A nanobody against a microcompartment protein from Aminomonas paucivorans

A lysine, charged at its tip and nonpolar along its stem, followed a proline in a helix at one side of the modelled site on the Aminomonas paucivorans microcompartments protein. Beside it lay further helices and the edge of a β-strand. The binder was a nanobody of 126 residues. All structures and all gains or losses in binding were computed, and none was checked by experiment.

Target sequence: MDKALAVVELISVARGVAAADEMLKGGDVTLHVSCSVCPGKYLIVAGGQVGAVKSALKTGLAAGAEAVTDSLLLPNAHPDLFPALSGATDPGALASLGVVETMSGPAAVEGADAAAKAARVRLLEIRLGRGLGAKALFSFTGDVSEVRTAAKAAENLIAPKGLLVDLTVIPRPHKDLLPFVV

Starting nanobody: QVQLVESGGGLVQAGGSLRLSCAVSGRTSSIAISGWFRQAPGKEREFVATISLIIDYTLYADSVKGRFTISRDTAKNMVFLQMNSLKIEDTALYYCAVSLTDYINFRNPEILFDYWGQGTQVTVSS

Predicted complex (target, then binder):
């Protein structure tokens, strides 16, 4: 059972592929994400047991070298991160909706972890990459008070880093919105 | 809450060495990253070195690579900066800082740090 996540963002696709390979060799980890993102960046998310993820991250950072722009280690990742990264979430009844947009993939993963830990919300999606600055987003649902608490926790973590693009809470999203936020 | 106290600064001739120390106290079990920054008069504060306390990964500014070494003593909650081959350009107020998350922004490391010390002056003379 995976308990940890490492996230690496690189400004070089070729170096990113090599870093991902070294991460797989450096620890018994599963790649959840390994893909190019605009504009020519590369993003890697690896999960596994804490020791394996630490070892993989260390080798990945060495291989990525000066191409690495951001990295994140979550030694105790919230379990909901894993389905949200793969798009395998069940939205259930859509209650209040929170959406947080970030400047980096690692910030979205860290923010989603903080949001899920801060309140009783269900993560819907962690979408990594696309657009200028390799922006990312994550979304979650729950009772309005829980969504506001989760959003505030993510904001408090991300905004001081200069990595928050935008944050919105929709207390009663229109029913026709659901297919576009899952 | 975390508190940081730097020491080991002073006056040194160019080519000399100094070792800076940072004593970290308070809720130290939640600290993931430690780093050193410096600010010369009239300039913005700049990154010097960082170490992830979780994986022992180190990162250095290009201007100090090969001359400076960051290290730590986990048992004593101490972080060190060994500065060798000092140059006049290294004259600055040196700050220790820590972060509670293992997030590294390699382009702007300064904004990721939650707690800062008061600084220790390093003056390099010709």
């Amino acid at each position: 059972m995976d308990k940890a996540l490492a996230v690496v963002e690189l400004i070089s696709v070729a170096r990113g592929v090599a870093a991902a390979d070294e991460m797989l060799k450096g620890g018994d980890v599963t790649l959840h994400v390994s893909c190019s993102v605009c504009p020519g960046k590369y993003l890697i998310v690896a999960g596994g047991q804490v020791g394996a993820v630490k070892s993989a991250l260390k080798t990945g950072l060495a291989a990525g070298a000066e191409a690495v722009t951001d990295s994140l280690l979550l030694p105790n990742a919230h379990p909901d991160l894993f389905p949200a990264l793969s798009g395998a979430t069940d939205p259930g009844a859509l209650a209040s909706l929170g959406v947080v947009e970030t400047m980096s993939g690692p910030a979205a993963v860290e923010g989603a972890d903080a949001a899920a830990k801060a309140a009783r919300v269900r993560l819907l999606e962690i979408r990594l990459g696309r657009g200028l600055g390799a922006k990312a987003l994550f979304s979650f649902t729950g009772d309005v008070s829980e969504v506001r608490t989760a959003a505030k926790a993510a904001e408090n973590l991300i905004a001081p880093k200069g990595l928050l693009v935008d944050l919105t809470v929709i207390p009663r999203p229109h029913k026709d919105l659901l297919p576009f936020v899952v | 809450q975390v508190q940081l106290v730097e020491s080991g600064g002073g006056l040194v001739q160019a080519g000399g060495s100094l070792r800076l120390s940072c004593a970290v106290s308070g809720r130290t079990s939640s600290i993931a990253i430690s780093g050193w920054f410096r600010q010369a008069p009239g300039k913005e504060r700049e990154f010097v070195a960082t170490i992830s306390l979780i994986i022992d990964y180190t990162l250095y500014a290009d201007s100090v690579k090969g001359r400076f070494t960051i290290s730590r003593d986990t048992a004593k909650n101490m972080v060190f900066l060994q500065m060798n081959s000092l140059k006049i350009e290294d004259t600055a107020l040196y700050y220790c800082a820590v972060s509670l998350t293992d997030y590294i922004n390699f382009r702007n490391p300064e904004i990721l740090f939650d707690y800062w010390g008061q600084g220790t002056q390093v003056t390099v003379s010709s």

Residues are numbered sequentially along each chain, without an antibody scheme. The nanobody's CDR2 loop (positions 54 to 57 here) faced the target helix bearing Lys54, Leu57, Lys58 and Leu61. Its CDR3 loop (101 to 112) ran along the target strand from Thr69 to Leu73 and reached that lysine, Lys161. Every swap was made in the nanobody, and each round was compared with the baseline, the best design up to then.

Round 1 put threonine in place of Ile111 in CDR3, which was predicted to be beneficial. The isoleucine had rested against the target's Lys161, whereas threonine only grazed that residue and Pro160. A smaller, more polar group may suit the neighbourhood of a charge, though the contacts alone did not explain the gain. Thr111 entered the baseline.

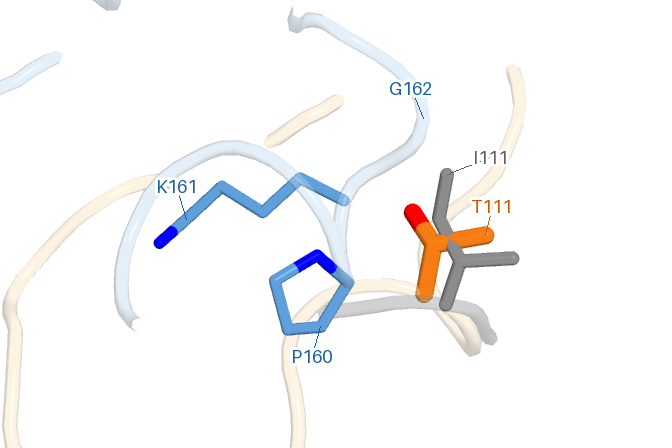
Threonine in place of Ile111 near the target's Pro160, Lys161 and Gly162, with the old side chain gray, the new one orange and target residues blue. Only one of the repeated predictions is pictured each time, with dashes for its possible hydrogen bonds; the text counts only contacts that most of the models share.

Glutamine in place of Tyr103 and asparagine in place of Phe106, in round 2, were predicted to be severely deleterious. The tyrosine had hydrogen-bonded to the target's Asp70 and Ser104 while nestling among Leu72, Pro106, Ala107, Lys161 and Leu163. The phenylalanine had covered the target's Leu61, Val68, Thr69 and Asp70. No reliable complex emerged, probably because small amides could not replace the broad nonpolar faces of the rings.

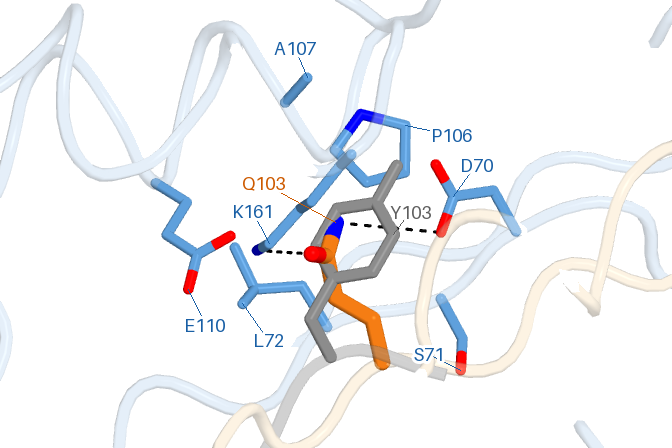
Glutamine in place of Tyr103, with the target's Asp70, Leu72, Pro106 and Lys161.

Round 3 combined alanine in place of Ile54 with serine in place of Thr101, and the product was expected to be a stronger binder. Alanine still touched the target's Lys54 but gave up Leu73, and serine kept the hydrogen bond to the target's Glu110. The extra bulk was apparently unnecessary, although neither swap could be credited alone. Both were carried forward.

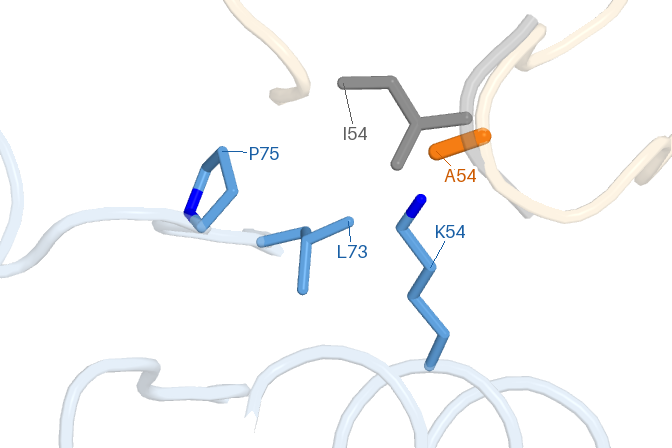
Alanine in place of Ile54 beside the target's Lys54, Leu73 and Pro75.

With isoleucine in place of both Tyr103 and Phe106, and leucine in place of Thr111, the round 4 design was far less likely to bind, by the model. It had no dependable placement on the target. As these replacements were all nonpolar, hydrophobicity alone seemed insufficient: isoleucine offers neither a flat ring nor a hydroxyl for the target's Asp70 and Ser104.

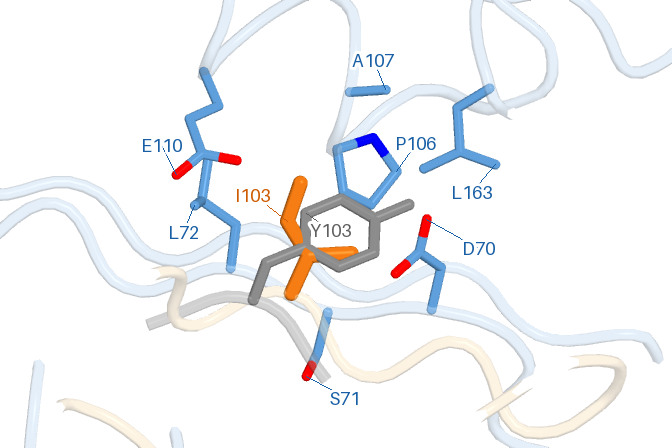
Isoleucine in place of Tyr103, with the target's Asp70, Leu72, Ala107 and Leu163.

Round 5 introduced asparagine in place of Tyr57, tyrosine in place of Phe106 and valine in place of Thr111, a set predicted to be harmful. Tyr106 kept the backbone bond to the target's Thr69 and gained a hydrogen bond to Ser71, but lost Leu61. Asn57 hardly reached that same leucine, and Val111 only brushed the target's Pro160 and Lys161. Uncovering the leucine may have cost more than the new bond repaid.

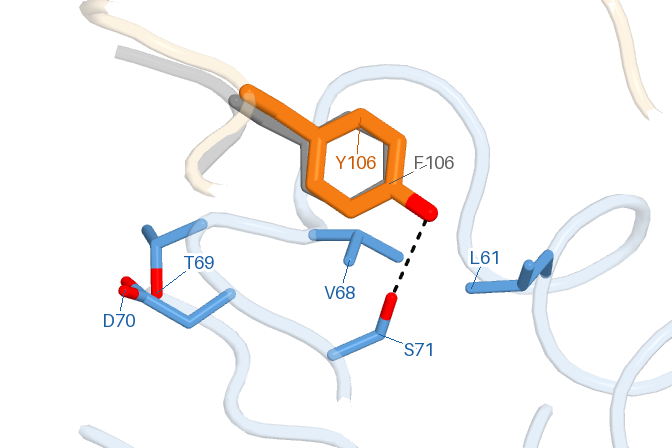
Tyrosine in place of Phe106 among the target's Leu61, Val68, Thr69, Asp70 and Ser71.

Phenylalanine in place of Tyr57, glycine in place of Asp102 and isoleucine in place of Leu112 made up round 6, and together were predicted to be advantageous. Phe57 still lay on the target's Leu61, and Ile112 on its Lys161. Gly102 gave up packing against the target's Leu73 but preserved the backbone bond to it. Removing a carboxylate from beside a leucine may have helped, but no swap was tested separately. All three joined the baseline.

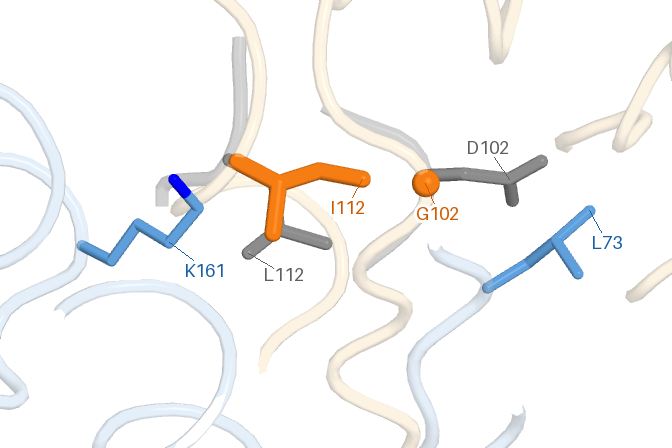
Glycine in place of Asp102 and isoleucine in place of Leu112, with the target's Leu73 and Lys161.

In round 7, serine in place of Tyr103 and lysine in place of Arg107 gave what was expected to be a much weaker binder. Ser103 and Ser101 each gained a hydrogen bond to the target's Lys161, but the tyrosine's packing and its bonds to Asp70 and Ser104 vanished. Lys107 lay against the target's Thr69, as arginine had, with its charge near the likewise positive Lys41. The vacated tyrosine pocket was probably the larger loss.

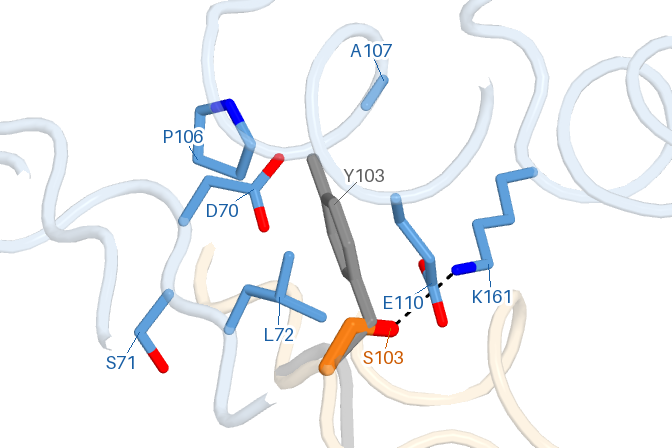
Serine in place of Tyr103, with the target's Asp70, Leu72, Glu110 and Lys161.

Leucine in place of Ile55 and glutamine in place of Asp56, the CDR2 swaps of round 8, were predicted to be highly damaging. Ile55 had fitted against the target's Lys54 and Leu57, while Asp56 had only skimmed its Lys58. The variant could not be placed with confidence. Altered branching at 55, or the loss of a negative charge near the lysines, could have been responsible.

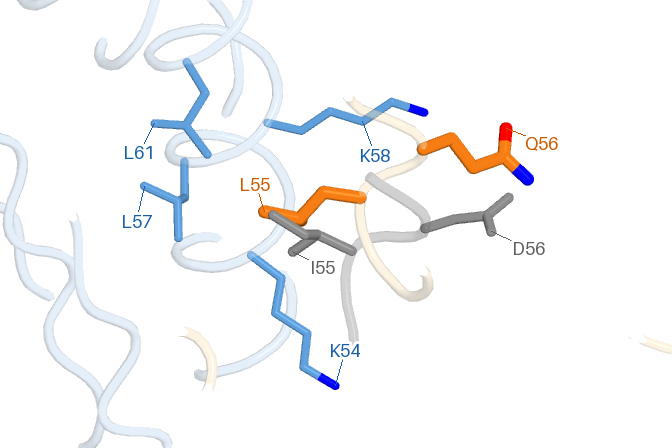
Leucine in place of Ile55 and glutamine in place of Asp56, facing the target's Lys54, Leu57, Lys58 and Leu61.

Round 9 tested aspartate in place of Ile55 alone, and it was predicted to be strongly deleterious. No credible binding arrangement remained. A carboxylate might seem a match for the nearby target lysines, but the isoleucine had met Leu57 and, presumably, the hydrocarbon stem of Lys54. This spot appeared to need a close nonpolar fit more than an opposite charge.

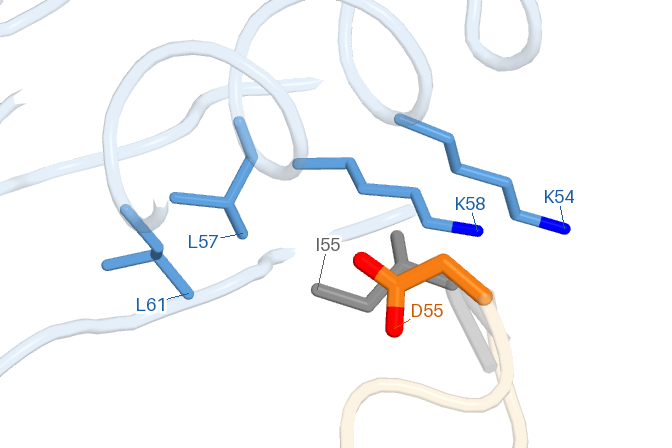
Aspartate in place of Ile55, laid onto the earlier design's pose by the target's Lys54, Leu57 and Lys58.

Glutamine in place of Arg107 and valine in place of Thr111 left the round 10 design much less likely to bind, by the model. The old residues had leaned on the target's Thr69 and Lys161 respectively, and those modest contacts did not explain why the predicted complex became unreliable. Val111 had allowed a defined complex in round 5, which cast some suspicion on the loss of arginine.

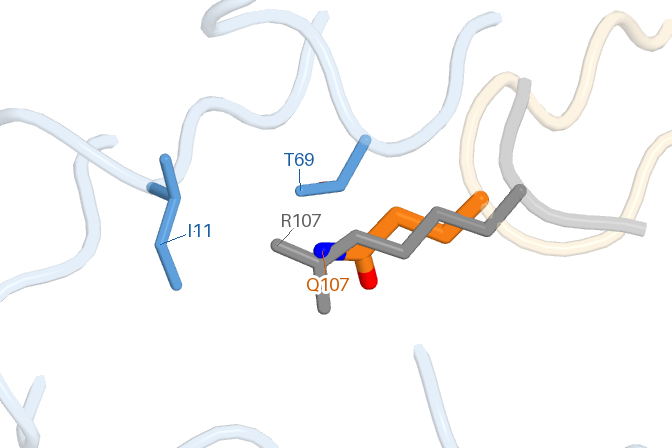
Glutamine in place of Arg107 near the target's Ile11 and Thr69.

Round 11 brought glutamate in place of Ser101 and aspartate in place of Thr111, and the pair was predicted to be very harmful. Serine had hydrogen-bonded to the target's Glu110, so a glutamate there would probably face repulsion. Any attraction between Asp111 and the target's Lys161 was not enough to yield a trustworthy complex.

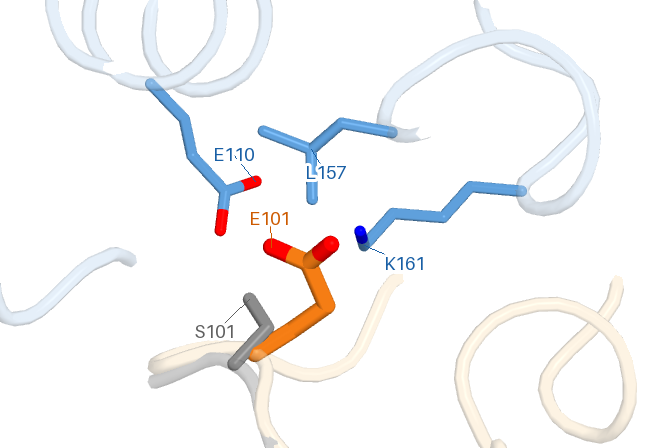
Glutamate in place of Ser101, laid onto the earlier design's pose near the target's Glu110, Leu157 and Lys161.

Proline in place of Ile104, the sole swap of round 12, was expected to make a far weaker binder. Ile104 had paired through its backbone with the target's Ser71, between the bonds from Gly102 to Leu73 and from Phe106 to Thr69. Proline lacks an amide hydrogen and constrains the chain, so it probably disrupted this strand-like pairing. The model found no convincing fit.

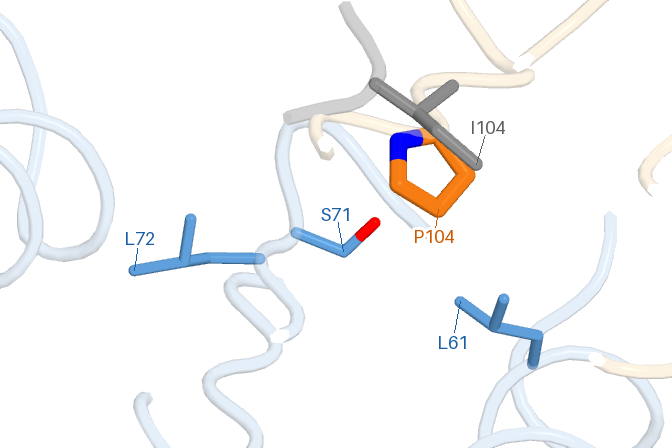
Proline in place of Ile104 beside the target's Leu61, Ser71 and Leu72.

In round 13, glutamate in place of Asp56, aspartate in place of Phe57 and lysine in place of Arg107 were predicted to be severely damaging. The binder's position became uncertain. Trading the ring on the target's Leu61 for a charge was a plausible cause, though the swaps beside the target's Lys58 and Thr69 may have contributed.

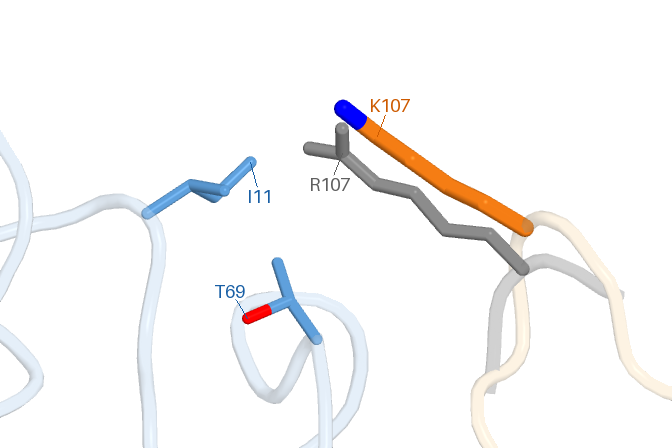
Lysine in place of Arg107 near the target's Ile11 and Thr69.

Round 14 set tyrosine in place of Ile55, leucine in place of Gly102 and valine in place of Phe106, and the result was far less likely to bind, by the model. No secure pose was found. Tyrosine may have crowded the target's Lys54 and Leu57, leucine added bulk by its Leu73, and valine was probably too short to span its Leu61 and Val68. These effects could not be separated.

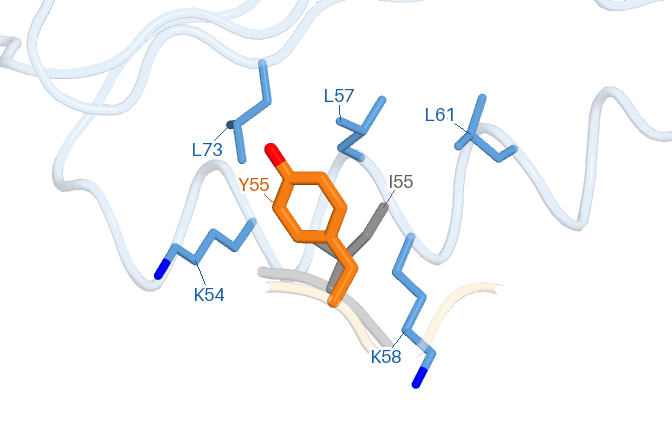
Tyrosine in place of Ile55, laid onto the earlier design's pose by the target's Lys54, Leu57 and Leu73.

Leucine in place of Tyr103 and phenylalanine in place of Ile104, in round 15, were predicted to be markedly deleterious. The modelled complex was again unreliable. Phenylalanine could in principle keep the backbone bond to the target's Ser71, but leucine could not reproduce the tyrosine's bonds to Asp70 and Ser104, making position 103 the likelier cause.

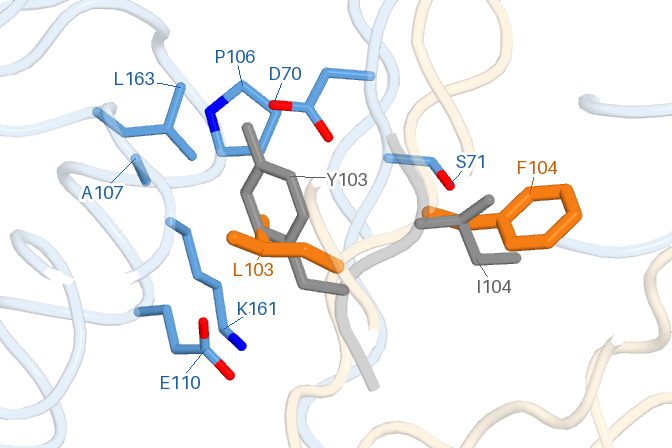
Leucine in place of Tyr103 and phenylalanine in place of Ile104, with the target's Asp70, Ser71, Pro106 and Leu163.

Round 16 paired proline in place of Ile55 with phenylalanine in place of Ile104, for what was expected to be a much weaker binder. It had no well-defined position on the target. Proline may have bent CDR2 and spoiled the fit against the target's Lys54 and Leu57, though the added ring near its Ser71 could have shared the blame.

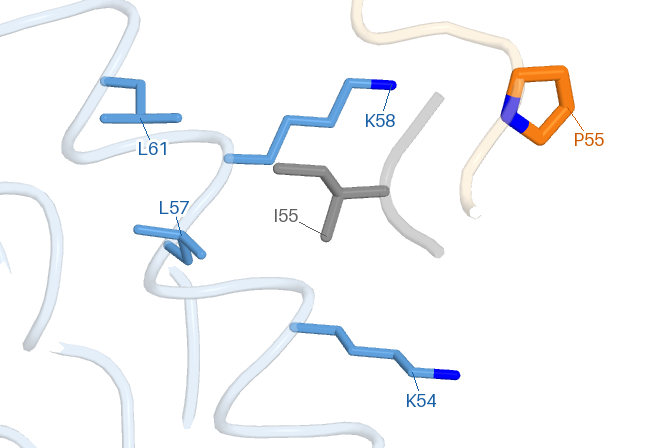
Proline in place of Ile55, laid onto the earlier design's pose by the target's Lys54, Leu57 and Leu61.

Valine in place of Phe57 and leucine in place of Ile112, in round 17, were predicted to be very harmful. They still contacted the target's Leu61 and Lys161 respectively, but the interface shifted elsewhere. Tyr103 lost the target's Asp70 and Leu163 and bonded to the backbone of Ala107. Phe106 left the target's Leu61 for Lys161, and the binder's Asn105 paired with the target's Ser71. Since earlier baselines had carried Leu112, the missing ring at 57 more probably let CDR3 slip.

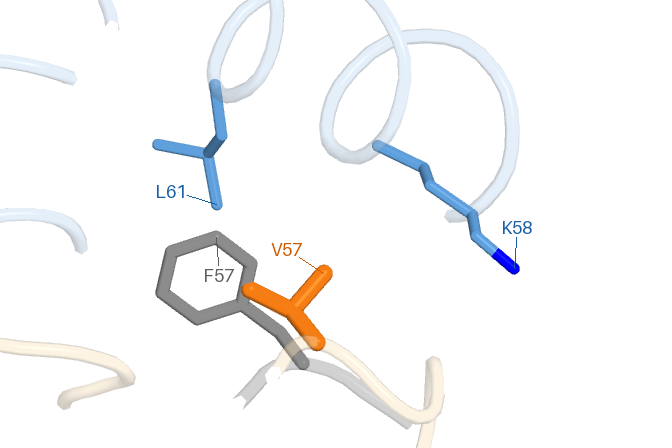
Valine in place of Phe57 beside the target's Lys58 and Leu61.

The best design overall was the round 6 baseline, carrying Ala54, Phe57, Ser101, Gly102, Thr111 and Ile112. It was expected to be a much stronger binder than the starting nanobody, and its interface was modelled with confidence.

Final nanobody: QVQLVESGGGLVQAGGSLRLSCAVSGRTSSIAISGWFRQAPGKEREFVATISLAIDFTLYADSVKGRFTISRDTAKNMVFLQMNSLKIEDTALYYCAVSLSGYINFRNPETIFDYWGQGTQVTVSS

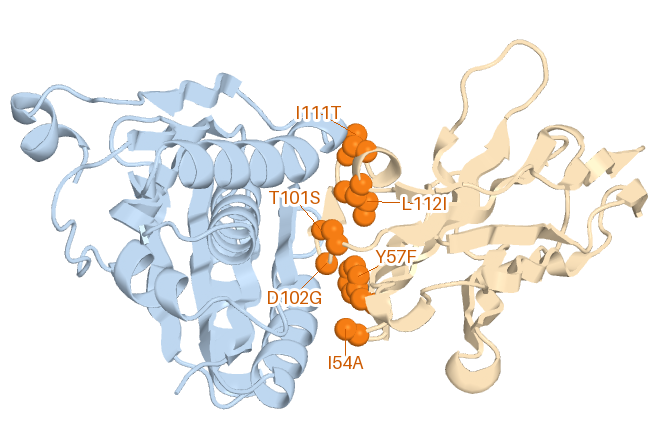
The whole final complex, with the target pale blue, the binder pale orange and the side chains that differ from the start as orange spheres.

For this target, the predictions favored a CDR3 whose backbone at 102, 104 and 106 paired with the target's Leu73, Ser71 and Thr69. They favored tyrosine at 103, with its ring enclosed and its hydroxyl placed to meet the target's Asp70 and Ser104. They also favored phenylalanine at 106 and an aromatic ring at 57 over the target's Leu61, and isoleucine at 55 against its Lys54 and Leu57. Around this core, the better designs had small residues at 54 and 102, serine at 101 for the target's Glu110, arginine retained at 107, and threonine at 111 and isoleucine at 112 beside the target's Lys161. Much of this evidence came from combined swaps. The clearest things to avoid were aspartate at 55 and proline at 104, each predicted to be damaging alone, followed by loss of the aromatic rings and an acidic side chain facing the target's Glu110.